User: The target is a DUF1508 domain-containing protein from Amycolatopsis.

Target sequence: MARTPRFQLVDSANGTRWRLLGGNNLSLGGSAGTFRDATECAGAILRLRATVAGLTAEFSHTSGGSWRWLLYADAELVAVAGRGYGRKVEARQGLDRFRAAVPVAGLPGEERIADWRTKYRMDTRPGSR

Starting minibinder: HLSPEELREAMPILLQAALGGLRSEEEKEKIYDRIEKVVPEEYIRKFLELMERLEREGEEAAEEIFREFEEVLRKIKEALAQ

The predicted pose of the binder on its target:
Amino acid sequence: MARTPRFQLVDSANGTRWRLLGGNNLSLGGSAGTFRDATECAGAILRLRATVAGLTAEFSHTSGGSWRWLLYADAELVAVAGRGYGRKVEARQGLDRFRAAVPVAGLPGEERIADWRTKYRMDTRPGSR
Amino acid sequence: HLSPEELREAMPILLQAALGGLRSEEEKEKIYDRIEKVVPEEYIRKFLELMERLEREGEEAAEEIFREFEEVLRKIKEALAQ
């Protein structure tokens, strides 16, 4: 089954955060914290898309024996691994998958809006009507 | 804080967020299905038109377009609440 990465908004009592889903709806990674509103969260997703290749990576080994990757924009933690890994090299491979997915992942709501463009026949094609 | 181009890309995200109370992907899909059933299609078309206008008119019209966008969201919410 083909894997389709996509961003998902996650609402909570403390605000909104994002996560990036891979195949089988498993999280590749997510925002380090929550955002006060959806505009800030949307902006964070878009800035991540623009910058992810250049973010600084660190790897943390938890007391539970797993490794997790962390991504920083300068001194600000912006993204964290969606799961723990048994070895550091596996966490690094997980980070590589996250970085590769970010630029091509679907944005929240984007698929439905694309369906709407088709269903409601908006002029979105070059040289159309 | 968002550029006009970023705002255009964010509009689908903001629509999904504004529907509120969503907890699962399945619930979000159901809300979109309801919008298609109960919301007058003119508001869906207006939402799409505002996205296109933002790309075409850029920063000059962005504040006005965002205000119209918020109004469209309000109409969608009203229709869903009946």

All structures and binding effects discussed here are computational predictions, not measurements.

Up, down or flat: how does the binder replacement Ile44→Tyr affect predicted binding?

Expert: Down, sharply. Ile44, in the binder's third helix, rests against the target's Trp116 and Tyr120. With tyrosine, no reliable complex emerges, perhaps because the ring is too bulky. The starting design remains the incumbent.

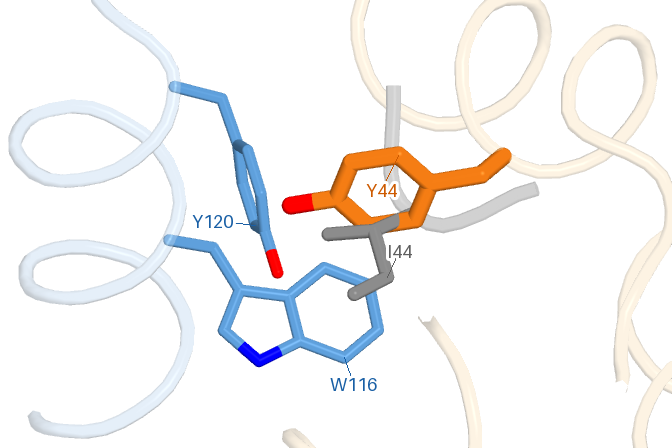
Ile44→Tyr beside Trp116 and Tyr120, with the old side chain gray, the new one orange and target residues blue. Here and below, any dashes link polar atoms that lie close in one sampled model; the text goes by what most predictions agree on, which may be fewer bonds.

User: Would Glu9→Lys, in the first helix, make a stronger or weaker candidate?

Expert: Neither; the predictions are equivalent, so the incumbent stays. Lysine keeps glutamate's contact with the target's Leu46 but loses its salt bridge to Arg49, suggesting that the bridge is dispensable.

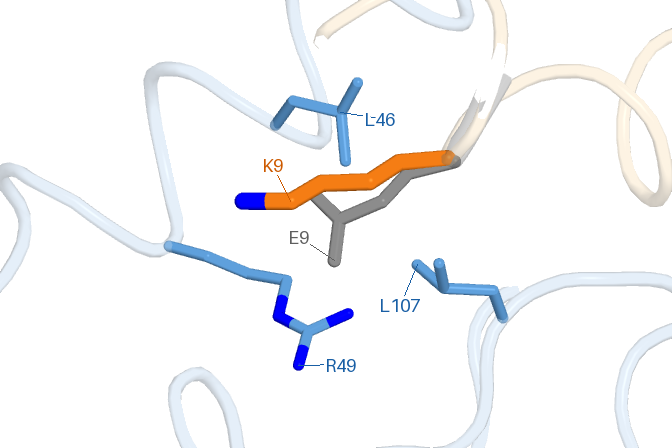
Glu9→Lys with the target's Leu46, Arg49 and Leu107.

User: Assume Phe47→Met is introduced in the third helix. Is binding predicted to drop?

Expert: No, it is predicted to stay level, and Phe47 is kept. Methionine gives up the ring's contacts with the target's Ile113 and Trp116. The binder's Leu15 and Glu36, respectively, gain packing against them, which may compensate.

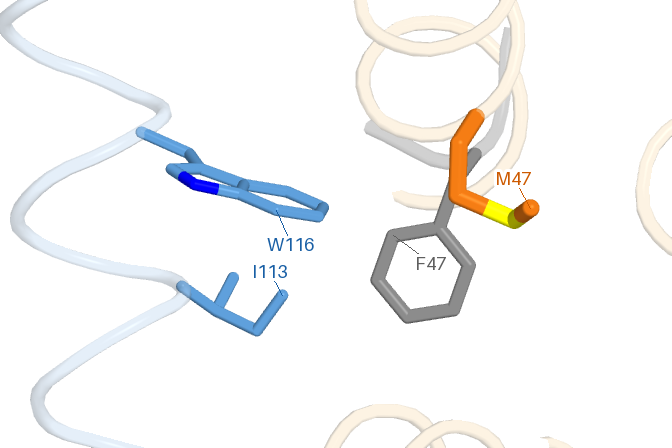
Phe47→Met with the target's Ile113 and Trp116.

User: Does Pro12→Tyr, in the first helix, send binding up, down or nowhere?

Expert: Far down, by prediction. The compact proline sits against the target's Ile113, whereas the tyrosine variant has no dependable bound arrangement. There may be no room for a large ring.

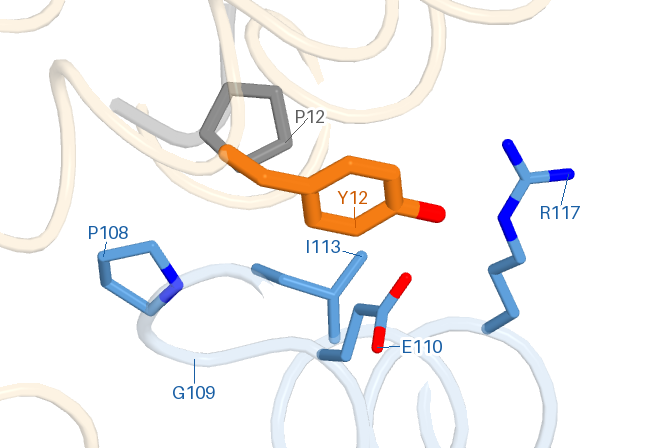
Pro12→Tyr near the target's Pro108, Gly109, Glu110 and Ile113.

User: Is Glu29→Asp, in the second helix, a stronger or weaker candidate?

Expert: Stronger, the predictions say, and it becomes the incumbent. Aspartate keeps the salt bridge to the target's Arg112 and adds a backbone hydrogen bond with that residue. The shorter acid plausibly holds the arginine closer. Meanwhile, the binder's Glu25 trades a hydrogen bond to the target's Gln8 for packing against Arg6.

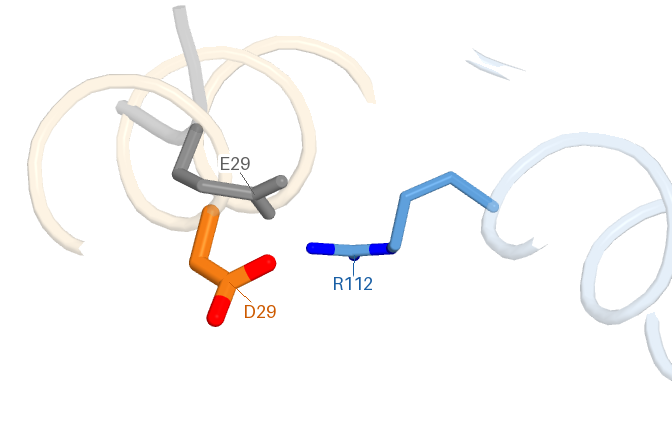
Glu29→Asp with the target's Arg112.

User: Suppose Glu41→Tyr is made in the third helix. Is binding predicted to fall?

Expert: Yes, it is predicted to fall. Both side chains lie against the target's Tyr120, so the ring finds no new partner. The binder's Asp29 also loses its backbone hydrogen bond with the target's Arg112, which may contribute.

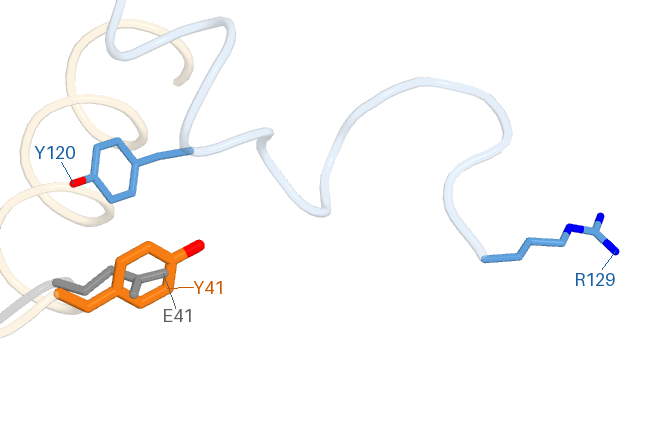
Glu41→Tyr with the target's Tyr120 and Arg129.

User: Up, down or flat for Glu9→Ile?

Expert: Steeply down in the prediction. Isoleucine touches the target's Leu46 and Leu107 but cannot pair with Arg49. Lysine lacks that bridge without penalty, so the likelier problem is isoleucine's branched shape. The binder's Gln16 also loses contact with the target's Pro108.

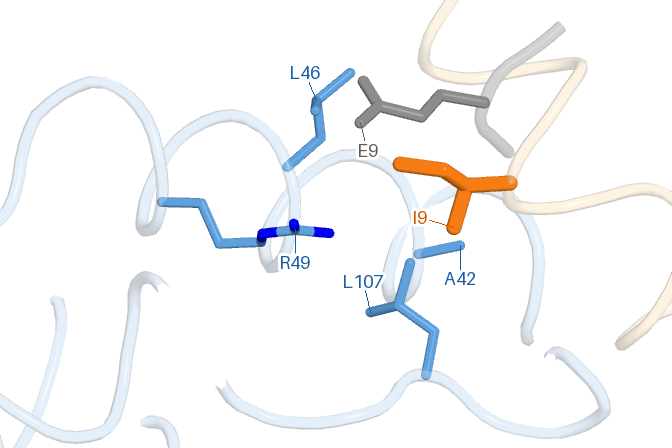
Glu9→Ile with the target's Ala42, Leu46, Arg49 and Leu107.

User: Would Ala10→Arg, in the first helix, be stronger or weaker?

Expert: Much weaker, as modelled. Alanine only grazes the target's Ala42 and Leu46. Arginine leans on Leu46 but brings its positive charge near the target's Arg47, a likely repulsion. The binder's Glu25 also loses its salt bridge to the target's Arg6.

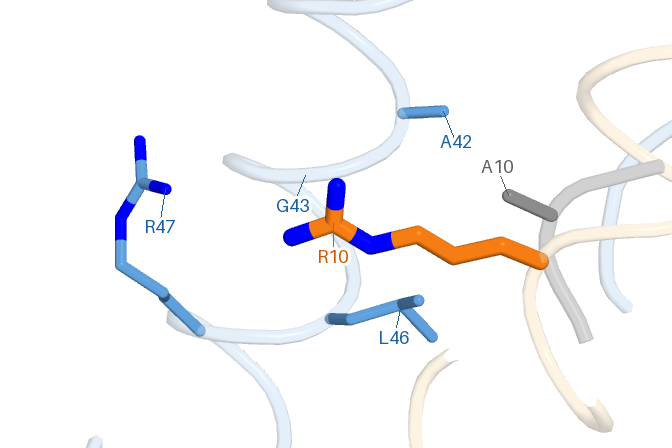
Ala10→Arg with the target's Ala42, Gly43, Leu46 and Arg47.

User: With Pro12→Leu, is binding predicted to drop?

Expert: Yes, heavily. As with tyrosine, no convincing complex is predicted. Leucine should suit the target's hydrophobic Ile113 chemically, so proline's small size or its effect on the helix backbone probably matters.

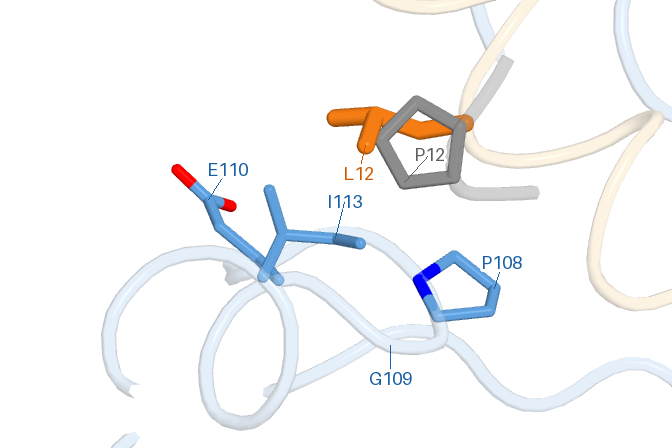
Pro12→Leu near the target's Pro108, Gly109, Glu110 and Ile113.

User: Does Leu14→Trp, in the first helix, move binding up or down, or leave it flat?

Expert: Down by a large predicted margin. Leucine covers the target's Ala38 and Thr39, while tryptophan keeps only Thr39, suggesting a poorer fit. New polar contacts, from the binder's Gln16 to the target's Gly109 backbone and from the binder's Lys28 to the target's Asp11, do not rescue it.

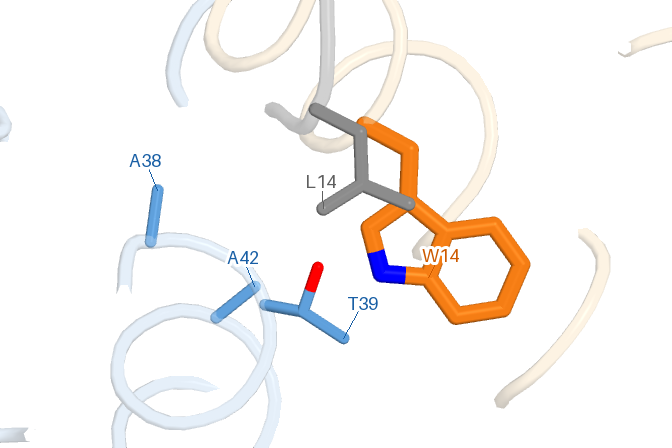
Leu14→Trp with the target's Ala38, Thr39 and Ala42.

User: Is Ile44→Val a stronger or weaker candidate?

Expert: Weaker, according to the prediction. Valine still meets the target's Trp116 and Tyr120, but being a carbon smaller, it may fill the space less well. Together with the tyrosine round, this suggests a narrow size preference.

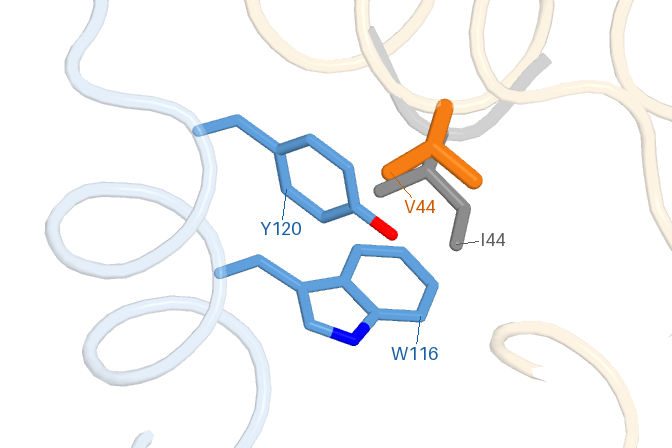
Ile44→Val with the target's Trp116 and Tyr120.

User: Assume Glu52→Ile, in the third helix. Does predicted binding drop?

Expert: No, it holds about level, so the replacement is not carried forward. Glutamate has no consistent partner in the incumbent. Isoleucine reaches the target's Met122, as does the binder's Leu48 in this variant, but the added hydrophobic contact appears to matter little.

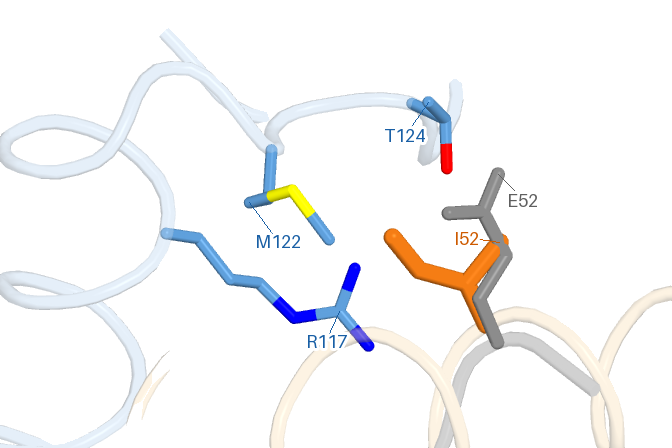
Glu52→Ile with the target's Arg117, Met122 and Thr124.

User: Up, down or flat with Glu9→Tyr?

Expert: Down, as computed, though less than with isoleucine. Tyrosine keeps the target's Leu46 and loses the Arg49 bridge, just as lysine does, so those contacts don't explain the difference. The position may prefer a flexible, unbranched side chain.

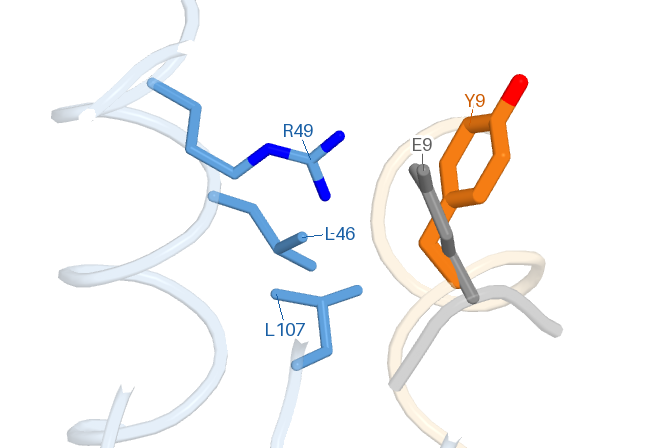
Glu9→Tyr with the target's Leu46, Arg49 and Leu107.

User: Would Leu14→Phe be stronger or weaker?

Expert: Far weaker in the model. Phenylalanine keeps the target's Thr39 but exchanges Ala38 for Ala42. The binder's Glu9 loses the target's Leu46, and the binder's Ile13 loses the target's Leu9, as though the ring nudges the first helix out of place.

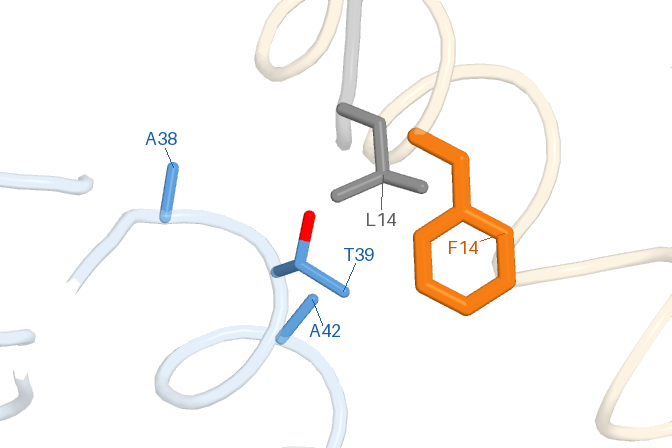
Leu14→Phe with the target's Ala38, Thr39 and Ala42.

User: If Leu48→Phe is introduced in the third helix, is binding expected to drop?

Expert: Yes, a large drop is expected. The ring keeps leucine's contacts with the target's Trp116 and Arg117 and adds Ile113. However, the binder's Phe47 loses Trp116, and its Asp29 and Glu36 lose a backbone hydrogen bond and a salt bridge, respectively, with the target's Arg112. The extra bulk seems to unsettle its surroundings.

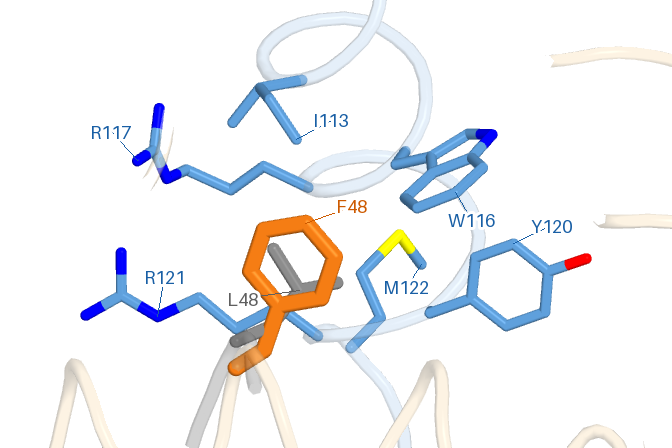
Leu48→Phe with the target's Ile113, Trp116, Arg117 and Met122.

User: Is binding up, down or flat with Leu15→Tyr, in the first helix?

Expert: Well down, by prediction. Leucine lies against the target's Trp116, and tyrosine reaches Ile113 too. The binder's Gln16 gains a hydrogen bond to the target's Gly109 backbone, but Asp29 loses its backbone bond with the target's Arg112. Crowding is a plausible cause.

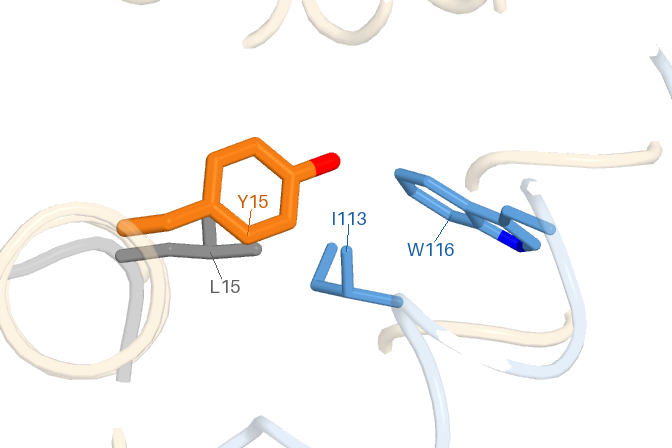
Leu15→Tyr with the target's Ile113 and Trp116.

User: Would Met51→Gln, in the third helix, make a stronger or weaker candidate?

Expert: Stronger, as predicted, and it joins Asp29 in the new incumbent. Methionine rests on the target's Ile113, whereas glutamine hydrogen-bonds to Arg117. An amide of similar length probably suits that charged neighbour better. The binder's Leu48 also gains contact with the target's Met122.

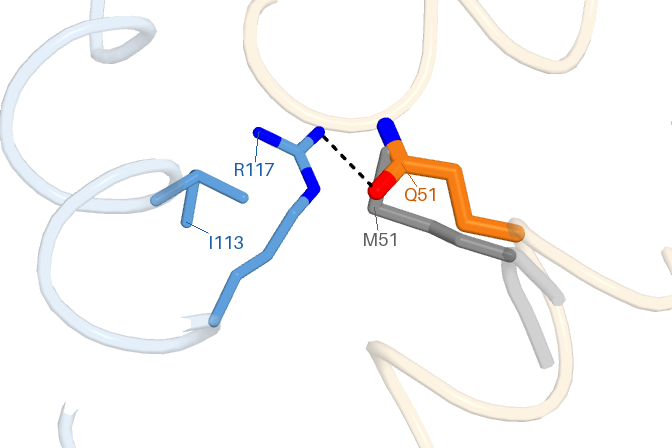
Met51→Gln with the target's Ile113 and Arg117.

User: Assume Leu14→Gln. Is binding predicted to drop?

Expert: Yes, a steep drop is predicted, and the incumbent stays. Glutamine hydrogen-bonds to the target's Thr39 but gives up leucine's packing there and on Ala38. Every replacement tried here loses Ala38, suggesting that leucine's shape and hydrophobicity both count.

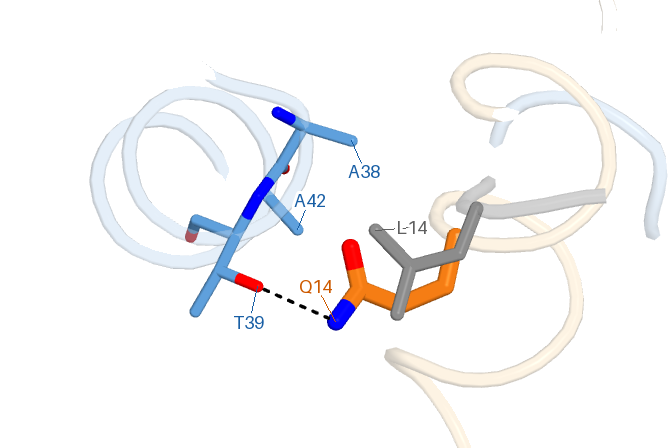
Leu14→Gln with the target's Ala38, Thr39 and Ala42.

User: Which design is best overall?

Expert: The one carrying Glu29→Asp and Met51→Gln. It is predicted to bind far better than the start, with a confidently modelled interface.

Final minibinder: HLSPEELREAMPILLQAALGGLRSEEEKDKIYDRIEKVVPEEYIRKFLELQERLEREGEEAAEEIFREFEEVLRKIKEALAQ

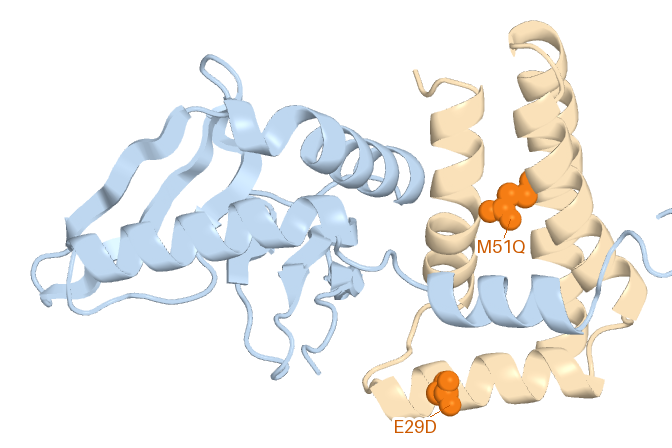
The whole final complex, with the target pale blue, the binder pale orange and the changed side chains as orange spheres.

User: What does this target want from a binder?

Expert: The predictions favor closely fitted hydrophobic side chains bordered by polar partners. The binder's Leu15, Tyr32, Ile35, Ile44, Phe47 and Leu48 surround the target's Trp116, with methionine tolerated at 47. In the first helix, Pro12 meets the target's Ile113, Ile13 meets Leu9, Ala42, Leu107 and Pro108, and Leu14 covers Ala38 and Thr39.

Around these, the models favor acids facing the target's Arg112, particularly aspartate at binder position 29 alongside Asp33 and Glu36, and glutamine at 51 facing the target's Arg117. Binder position 9 accepts flexible glutamate or lysine, and 52 accepts glutamate or isoleucine.

They disfavor aromatic rings at binder positions 9, 12, 14, 15, 41, 44 and 48, as well as isoleucine at 9, arginine at 10, leucine at 12, glutamine at 14 and valine at 44. An added contact often comes with losses elsewhere, so preserving the existing fit appears to matter more than adding bulk.